Mutational Analysis of a Minibinder Against Ribosomal-Protein-Alanine Acetyltransferase

The target is the ribosomal-protein-alanine acetyltransferase of Loigolactobacillus.

Target sequence: MWKKFKSWYNGLQHLKPVVDFPDQTVTLNGQNFVYRRAVEADVEGLLAVERACYAGTTPWDRFAFLAELRKFDKSLYVVLELDHQIQAFIGCWFTQDESHITNLAVLPKWQNLGMGHFLMASMIQIAQDLPSWCVTLEVRVSNEPAKHLYHRLGFSDQGIKRAYYSANHEDALDMCLPLRQHQPVPKTVSSLS

Starting minibinder sequence: MDGRSEPYREVMAAVARFLADQEELGLEFEEPEELAAWLKDNYGLSDDDAEFVMVVLFERGAL

A model of the two together, with the target as the first chain:
């Protein structure tokens, strides 16, 4: 059992990155951030951002972050770093059908200062160069600030996932941003999902 | 307010559900493909979600 799973798991680790993302410097709010791909050594910094955003809890735990950072053939996580500390991050999964935003977190001190908009816009630009025909995400139906940000970026409402957030049974709003180079294939096509 | 989104939680919920089902039902799988199919059929996961669940389970030592 474990031998076949270990072989399968090791096969994943030899795949090439879905996106080549070189380190950059970006100026936001008068500060020069290092804008770079997250690596496994960043997991504690990613958890620290989540703790600050979610009252000491981490919606994604250490194992989920490690899994994402090792799944780089389909996943990209990037960070904004200042003074050697992670200040914000965004994660995305890339499939043939869609580029799915899996996580976006900005330290409270940087919220409402355009950093989330920058991260989303940057990831959307990356997705435009890949085979996906849309960028997708879920958001709590009660999260009006996030929904406003996504509407300003051109996302439209696609539907409701009932009781998606198990802790409080809150619904999620599915949102989609169509990409210029592709047209959505109807979701009823069984071979695609 | 801007720059916050809810984390994608569906996969982490499936991991927790699988650990409970594995203990309750005594699930055993010989091939990675068998587990992937089981996750898709029983939890309604996409191919990519099932793969992510399996990676998390392997990292936790549950496989």
């Amino acid at each position: 059992m474990w031998k076949k799973f270990k072989s399968w798991y090791n096969g994943l680790q030899h795949l090439k990155p879905v996106v080549d993302f070189p380190d950059q410097t970006v100026t936001l709010n008068g500060q020069n951030f290092v804008y770079r791909r997250a690596v496994e050594a960043d997991v504690e910094g990613l958890l620290a951002v989540e703790r600050a955003c979610y009252a000491g809890t981490t919606p994604w735990d250490r194992f989920a972050f490690l899994a994402e950072l090792r799944k780089f053939d389909k996943s990209l996580y990037v960070v904004l770093e200042l003074d050697h500390q992670i200040q914000a991050f965004i994660g995305c999964w890339f499939t043939q059908d869609e580029s799915h935003i899996t996580n976006l977190a900005v330290l409270p001190k940087w919220q409402n200062l355009g950093m989330g908009h920058f991260l989303m816009a940057s990831m959307i630009q990356i997705a435009q160069d890949l085979p996906s025909w849309c960028v997708t995400l879920e958001v709590r139906v009660s999260n009006e600030p996030a929904k406003h940000l996504y509407h300003r970026l051109g996302f439209s409402d696609q539907g409701i996932k009932r009781a998606y957030y198990s802790a409080n049974h809150e619904d999620a709003l599915d949102m989609c941003l169509p990409l210029r180079q592709h047209q959505p294939v109807p979701k009823t096509v069984s071979s695609l999902s | 307010m801007d720059g916050r989104s809810e984390p994608y939680r569906e996969v982490m919920a499936a991991v927790a559900r699988f650990l409970a089902d594995q203990e309750e039902l005594g699930l055993e799988f010989e091939e990675p493909e068998e587990l992937a199919a089981w996750l898709k059929d029983n939890y309604g996961l996409s191919d990519d979600d099932a793969e992510f669940v399996m990676v998390v389970l392997f990292e936790r030592g549950a496989l």

All structures and binding effects described here are computed rather than measured, and however reasonable they appear, they remain predictions.

Round 1. Mutating binder glutamate 6 to tyrosine and leucine 63 to histidine is expected to hurt binding. In the starting design, Glu6 of helix 1 forms a salt bridge with target Arg140 and rests against Tyr165, while the binder's terminal Leu63 lies on target Phe5. The variant cannot be placed reliably on the target, so its contacts offer no explanation and neither mutation can be singled out. The starting design remains the parent, the design on which the next round builds.

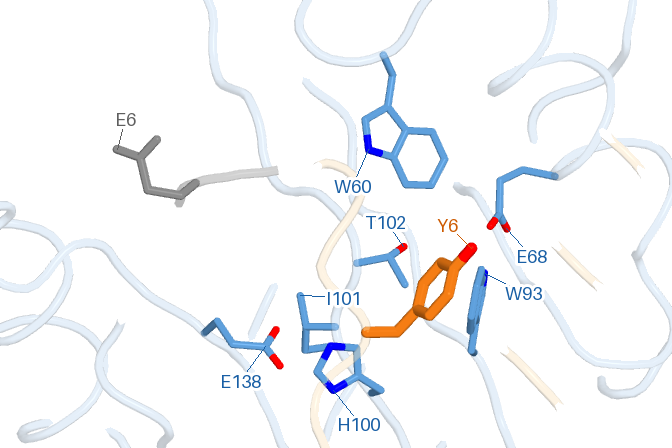
Glutamate 6 to tyrosine is overlaid on the earlier pose near target Trp60, Trp93, His100 and Glu138, with the old side chain gray, the new one orange and target residues blue. The close-ups each come from a single predicted structure, whose polar contacts are dashed; some don't hold up in repeat predictions, and the text doesn't count them.

Round 2. Changing binder glutamate 10 to aspartate is expected to help. Glu10 pairs with target Lys161 and touches Tyr164. The shorter Asp10 gives up that salt bridge, but lies against target Tyr164 and Tyr165 and hydrogen bonds with Tyr164 and Ser166. The binder also shifts, bringing its Pro7 against target Leu104 and Tyr150, with a backbone hydrogen bond to Leu104. Since the charge is unchanged, the benefit probably comes from the fit that the shorter side chain allows. Asp10 is carried forward.

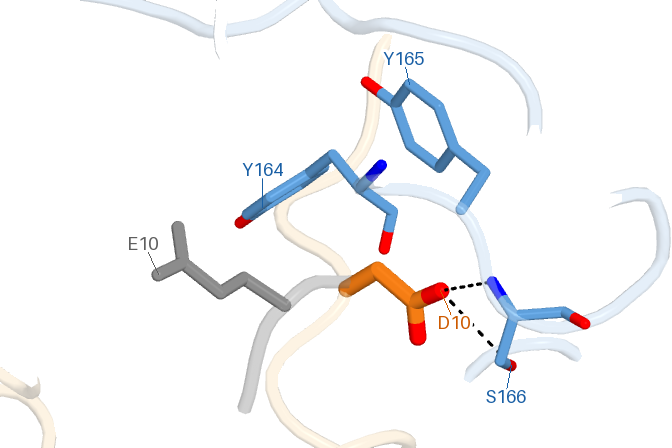
Glutamate 10 to aspartate is shown beside target Tyr164, Tyr165 and Ser166, with the old binder overlaid on the new pose.

Round 3. Together, binder leucine 25 to arginine and glutamate 59 to leucine are expected to help. Position 25 has no stable contact with the target in either form. In helix 3, Glu59 hydrogen bonds to target Tyr9 and pairs with Arg70, whereas Leu59 sits among target Tyr9, Leu66 and Ala67. This largely nonpolar patch may suit leucine better than a carboxylate, which is costly to remove from water, although a contribution from Arg25 cannot be excluded. Both mutations enter the parent.

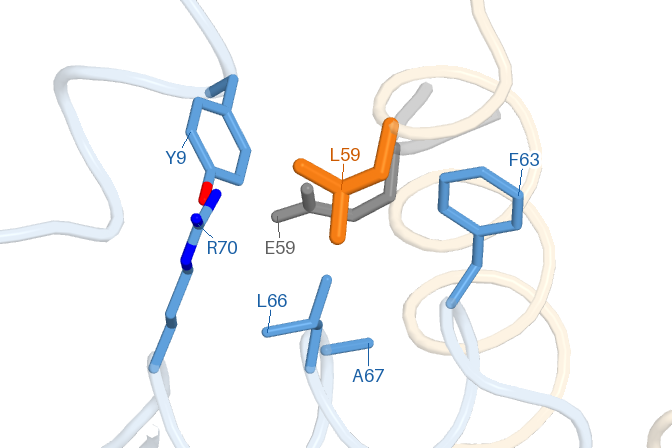
Glutamate 59 to leucine is shown among target Tyr9, Phe63, Leu66, Ala67 and Arg70.

Round 4. The binder mutations methionine 1 to threonine and methionine 12 to tyrosine are expected to hurt. Met1 only grazes target Asn112, and Thr1 finds no lasting partner. Met12, in helix 1, rests on target Asp61 and Ala64, while Tyr12 meets target Trp60 and Ala64 and hydrogen bonds to the latter's backbone. However, binder Pro7 loses its hydrogen bond to target Leu104 and its contact with Tyr150. The rigid ring may displace the start of the helix, though its effect is not isolated. The parent is retained.

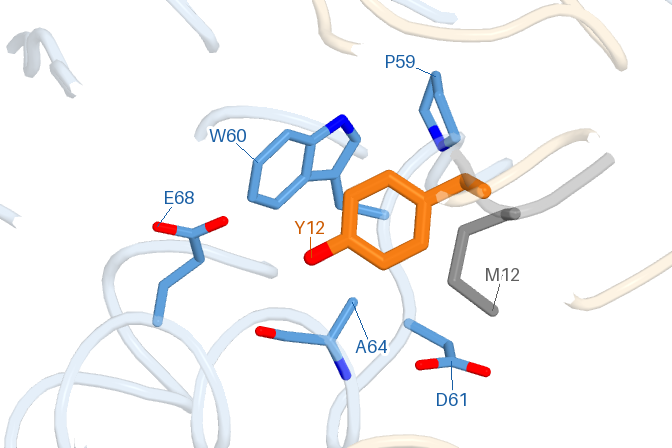
Methionine 12 to tyrosine is shown with target Pro59, Trp60, Asp61, Ala64 and Glu68.

Round 5. Combining binder aspartate 10 to isoleucine, glutamate 51 to aspartate and phenylalanine 52 to leucine is expected to hurt. Ile10 keeps none of the aspartate's contacts with the target loop from Tyr164 to Ser166. In helix 3, Asp51 pairs with target Lys71 instead of Lys74, and Leu52 retains target Ala67 and Trp93 but no longer reaches Trp60, Ala64 or Glu68. The pose shifts, and binder Pro7 leaves target Leu104. Lost hydrogen bonds and lost aromatic surface are both plausible causes, and none of the mutations is kept.

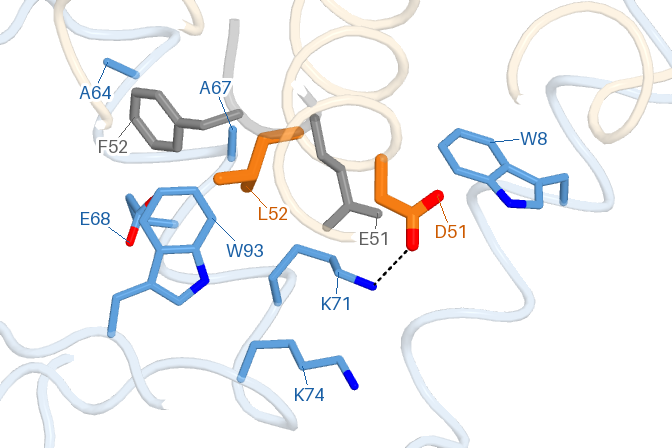
Phenylalanine 52 to leucine and glutamate 51 to aspartate are shown near target Ala67, Lys71, Lys74 and Trp93.

Round 6. Little change in binding is expected from binder proline 7 to phenylalanine. The ring preserves contact with target Leu104 and Tyr150 and extends to Ile101, Leu137 and Val139. The backbone hydrogen bond to Leu104 disappears, however, as do the contacts of binder Met12 with target Asp61 and binder Val56 with target Ala64. The added hydrophobic burial may simply offset these losses. The parent keeps Pro7.

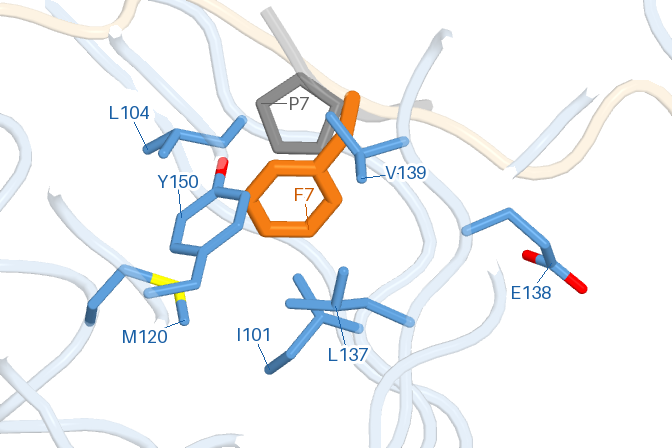
Proline 7 to phenylalanine is shown among target Ile101, Leu104, Leu137, Val139 and Tyr150.

Round 7. Mutation of binder methionine 1 to glycine is expected to be neutral. Met1 merely brushes target Asn112, and Gly1 makes no persistent contact, so the side chain appears dispensable in this pose. This also suggests that Tyr12 is the likelier source of the loss in round 4. The parent is unchanged.

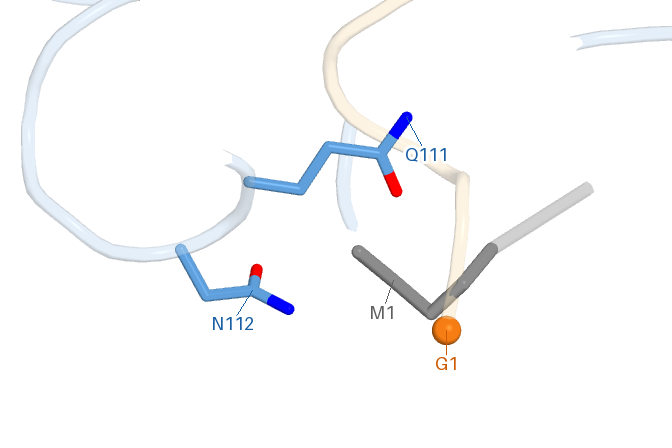
Methionine 1 to glycine is shown beside target Gln111 and Asn112.

Round 8. Binder glutamate 6 to glutamine, arginine 9 to tyrosine and proline 32 to phenylalanine are jointly expected to hurt. Glu6 is only loosely engaged in the parent, and Gln6 gains a hydrogen bond to target Arg140. Binder Arg9 hydrogen bonds to target His100 and pairs with Glu138; tyrosine loses both interactions while staying against target Trp93 and Thr102. In helix 2, Pro32 fits against target Lys4, Phe5 and Trp8, whereas Phe32 meets target Trp2 and Phe5, and the salt bridge to Lys4 passes from binder Glu31 to Glu33. Disruption at either site could be responsible, and the variant is set aside.

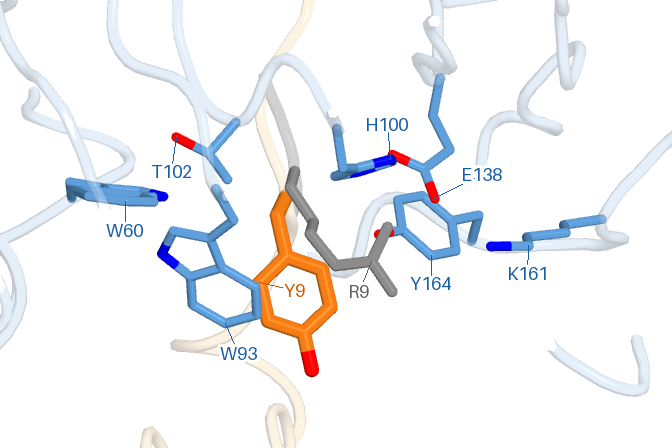
Arginine 9 to tyrosine is shown with target Trp93, His100, Thr102, Glu138 and Tyr164.

Round 9. With binder arginine 9 to leucine and arginine 60 to lysine, binding is expected to stay about the same. Lys60 preserves the salt bridge to target Asp61 and the contact with Phe63. Leu9 abandons the arginine's network and touches only target Tyr165, while binder Pro7 moves to target Tyr54 and Pro59 and binder Tyr8 gains a backbone hydrogen bond to target Trp60. This rearrangement may compensate, which cautions against blaming round 8 on the loss of Arg9 alone. Neither mutation is adopted.

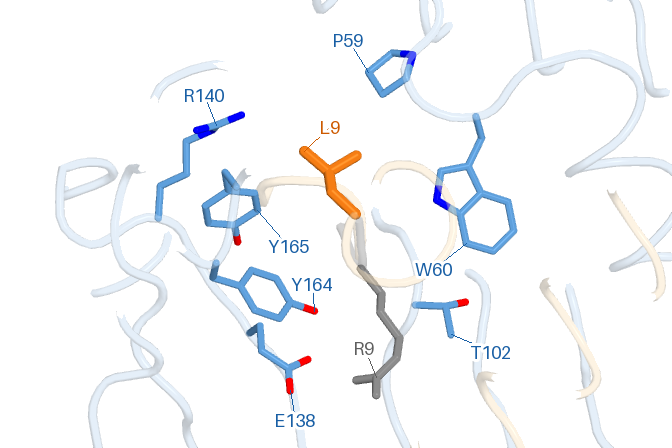
Arginine 9 to leucine is shown near target Trp60, Thr102, Glu138 and Tyr165.

Round 10. Changing binder leucine 59 to phenylalanine is expected to hurt. Phe59 keeps the leucine's contacts with target Tyr9, Leu66 and Ala67 and adds Phe63 and Arg70, so the local contacts do not explain the result. Farther away, binder Asp10 loses contact with target Tyr165, which may mean that the larger ring alters how the binder sits. Leu59 stays.

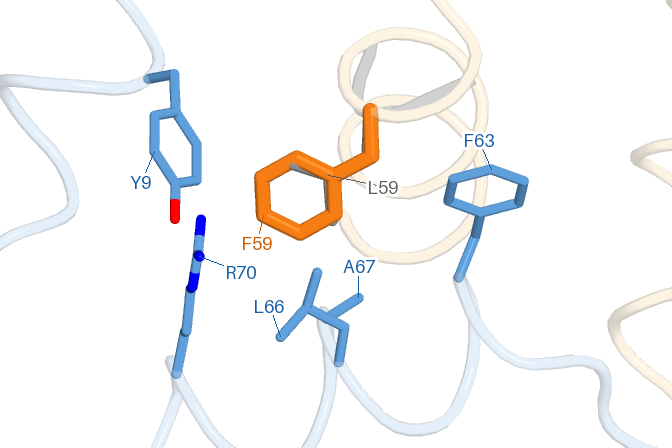
Leucine 59 to phenylalanine is shown among target Tyr9, Phe63, Leu66, Ala67 and Arg70.

Round 11. The single binder mutation methionine 12 to alanine is expected to hurt. Met12 reaches target Asp61 and Ala64, but Ala12 only skims target Pro59. Binder Tyr8 also loses a backbone hydrogen bond to target Tyr165, and binder Arg9 its salt bridge to target Glu138. Read alongside round 4, this suggests that a long, flexible side chain at position 12 supports helix 1 in this pose. The parent retains methionine.

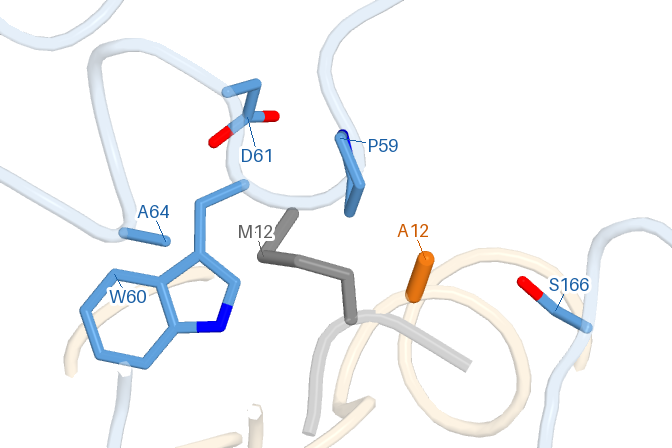
Methionine 12 to alanine is shown with target Pro59, Trp60, Asp61, Ala64 and Ser166.

Round 12. Binder glutamate 6 to arginine, proline 7 to phenylalanine and alanine 16 to glutamate are together expected to help greatly. The pose shifts, and in place of the weakly engaged Glu6, Arg6 forms salt bridges with target Glu98 and Glu138, lies against His100 and makes backbone hydrogen bonds with Glu138 and Tyr164. These acidic partners plausibly outweigh repulsion from nearby target Lys161. Position 7 moves from target Leu104 and Tyr150 to Trp93 and Thr102, and binder Asp2 gains a salt bridge to target Arg140. Position 16 has no stable contact before or after. Because Phe7 alone is neutral in round 6, Arg6 or its combination with the ring is the likely source of the gain, although no variant isolates it. All three mutations are carried forward.

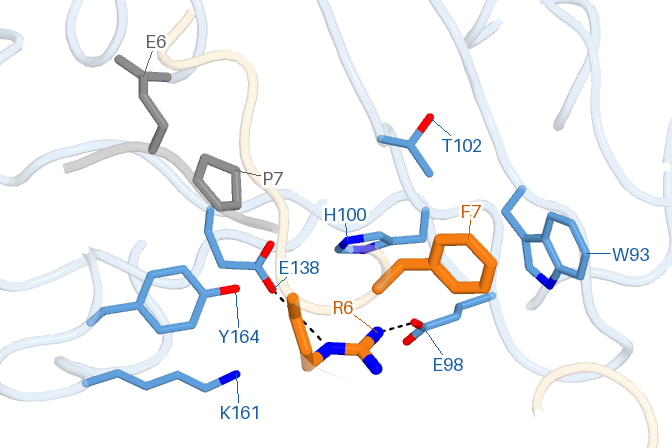
Glutamate 6 to arginine and proline 7 to phenylalanine are shown near target Trp93, Glu98, His100, Thr102 and Glu138, with the old binder overlaid on the new pose.

Round 13. No appreciable effect is expected from binder methionine 12 to arginine. In the new parent, Met12 scarcely reaches target Asp61, and Arg12 lies against target Trp60 without forming a salt bridge to that aspartate. Position 12 may matter less after the shift, or arginine may serve as another long, flexible side chain. Met12 is kept.

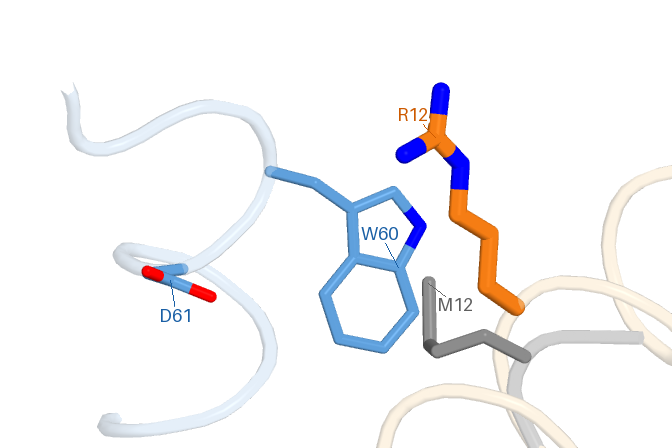
Methionine 12 to arginine is shown beside target Trp60 and Asp61.

Round 14. Mutating binder serine 5 to histidine, tyrosine 8 to glutamine and phenylalanine 58 to leucine is expected to hurt severely. The small Ser5 fits against target His100 and Thr102, whereas His5 makes only glancing contacts. Gln8 keeps target Ala64 but loses the tyrosine's contact with Trp60. Leu58 remains on target Phe5 and Tyr9, exchanging Lys6 for Trp2. In addition, binder Arg6 loses its salt bridge and hydrogen bond to target Glu138, and binder Phe7 leaves target Thr102. The residues flanking this pair may hold it in place, though the individual effects cannot be separated. The parent stands.

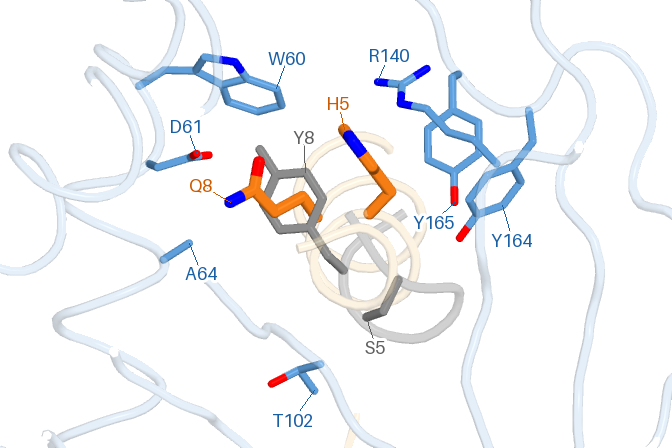
Serine 5 to histidine and tyrosine 8 to glutamine are shown with target Trp60, Ala64, Thr102 and Tyr164.

Round 15. In combination, binder phenylalanine 7 to tryptophan, valine 55 to leucine and leucine 59 to valine are expected to hurt. Trp7 adds target Trp60, Glu68 and His100 to the phenylalanine's contacts, and Leu55 trades target Arg70 for Leu12. The shorter Val59 keeps target Tyr9 and Phe63 but loses Leu66 and Ala67. Underfilling that patch with a residue less suited to helices is one possible cause, and crowding at position 7 or 55 is another. The mutations are not retained.

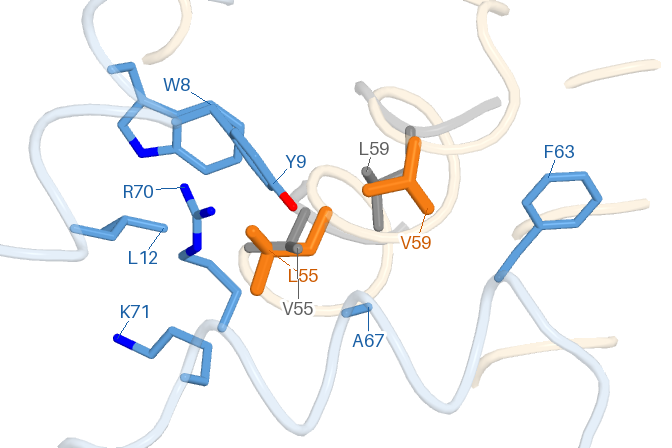
Valine 55 to leucine and leucine 59 to valine are shown among target Trp8, Tyr9, Leu12, Phe63, Ala67, Arg70 and Lys71.

The best design overall is that of round 12, which differs from the start by Arg6, Phe7, Asp10, Glu16, Arg25 and Leu59. It is predicted to be far better than the starting design, and its interface is modelled with confidence.

Final minibinder sequence: MDGRSRFYRDVMAAVERFLADQEERGLEFEEPEELAAWLKDNYGLSDDDAEFVMVVLFLRGAL

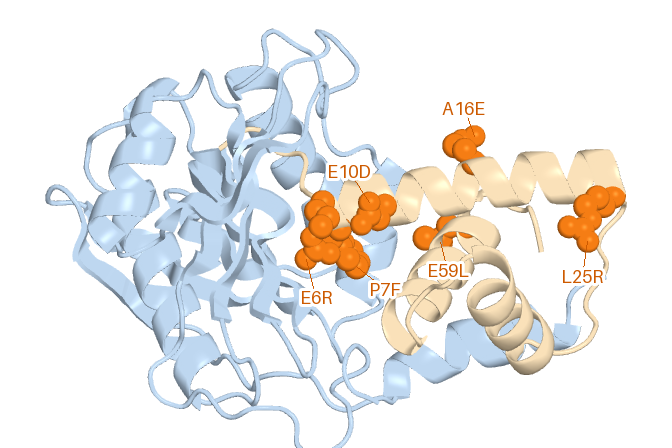
The final complex is shown with the target pale blue, the binder pale orange and the side chains that differ from the start as orange spheres.

The predictions favor a binder that engages this target through two regions. Around the start of helix 1, they favor arginine at position 6 facing target Glu98 and Glu138, phenylalanine at 7 against target Trp93 and Thr102, and an acid at 2 near target Arg140. A small residue at 5 and an aromatic one at 8 appear to support this arrangement, though the evidence comes from combined mutations. Aspartate is preferred to glutamate at 10 in the earlier pose, but has no stable contact in the final one. Position 12 appears to suit a long, flexible side chain.

In helices 2 and 3, the favored surface is largely hydrophobic. Binder Pro32, Leu35, Met54, Val55 and Phe58 cover the target's Phe5, Trp8 and Tyr9, binder Phe52 reaches target Ala67 and Trp93, and leucine at 59 fits target Leu66 and Ala67. Around them, binder Glu31, Asp48 and Glu51 pair with target lysines, and a basic residue at 60 pairs with target Asp61. The predictions most directly disfavor phenylalanine at 59 and, in the earlier pose, alanine at 12. They also disfavor combinations that remove the aromatic rings at 8, 52 or 58. A larger side chain that touches more of the target is not reliably an improvement, particularly when contacts elsewhere in the binder are lost.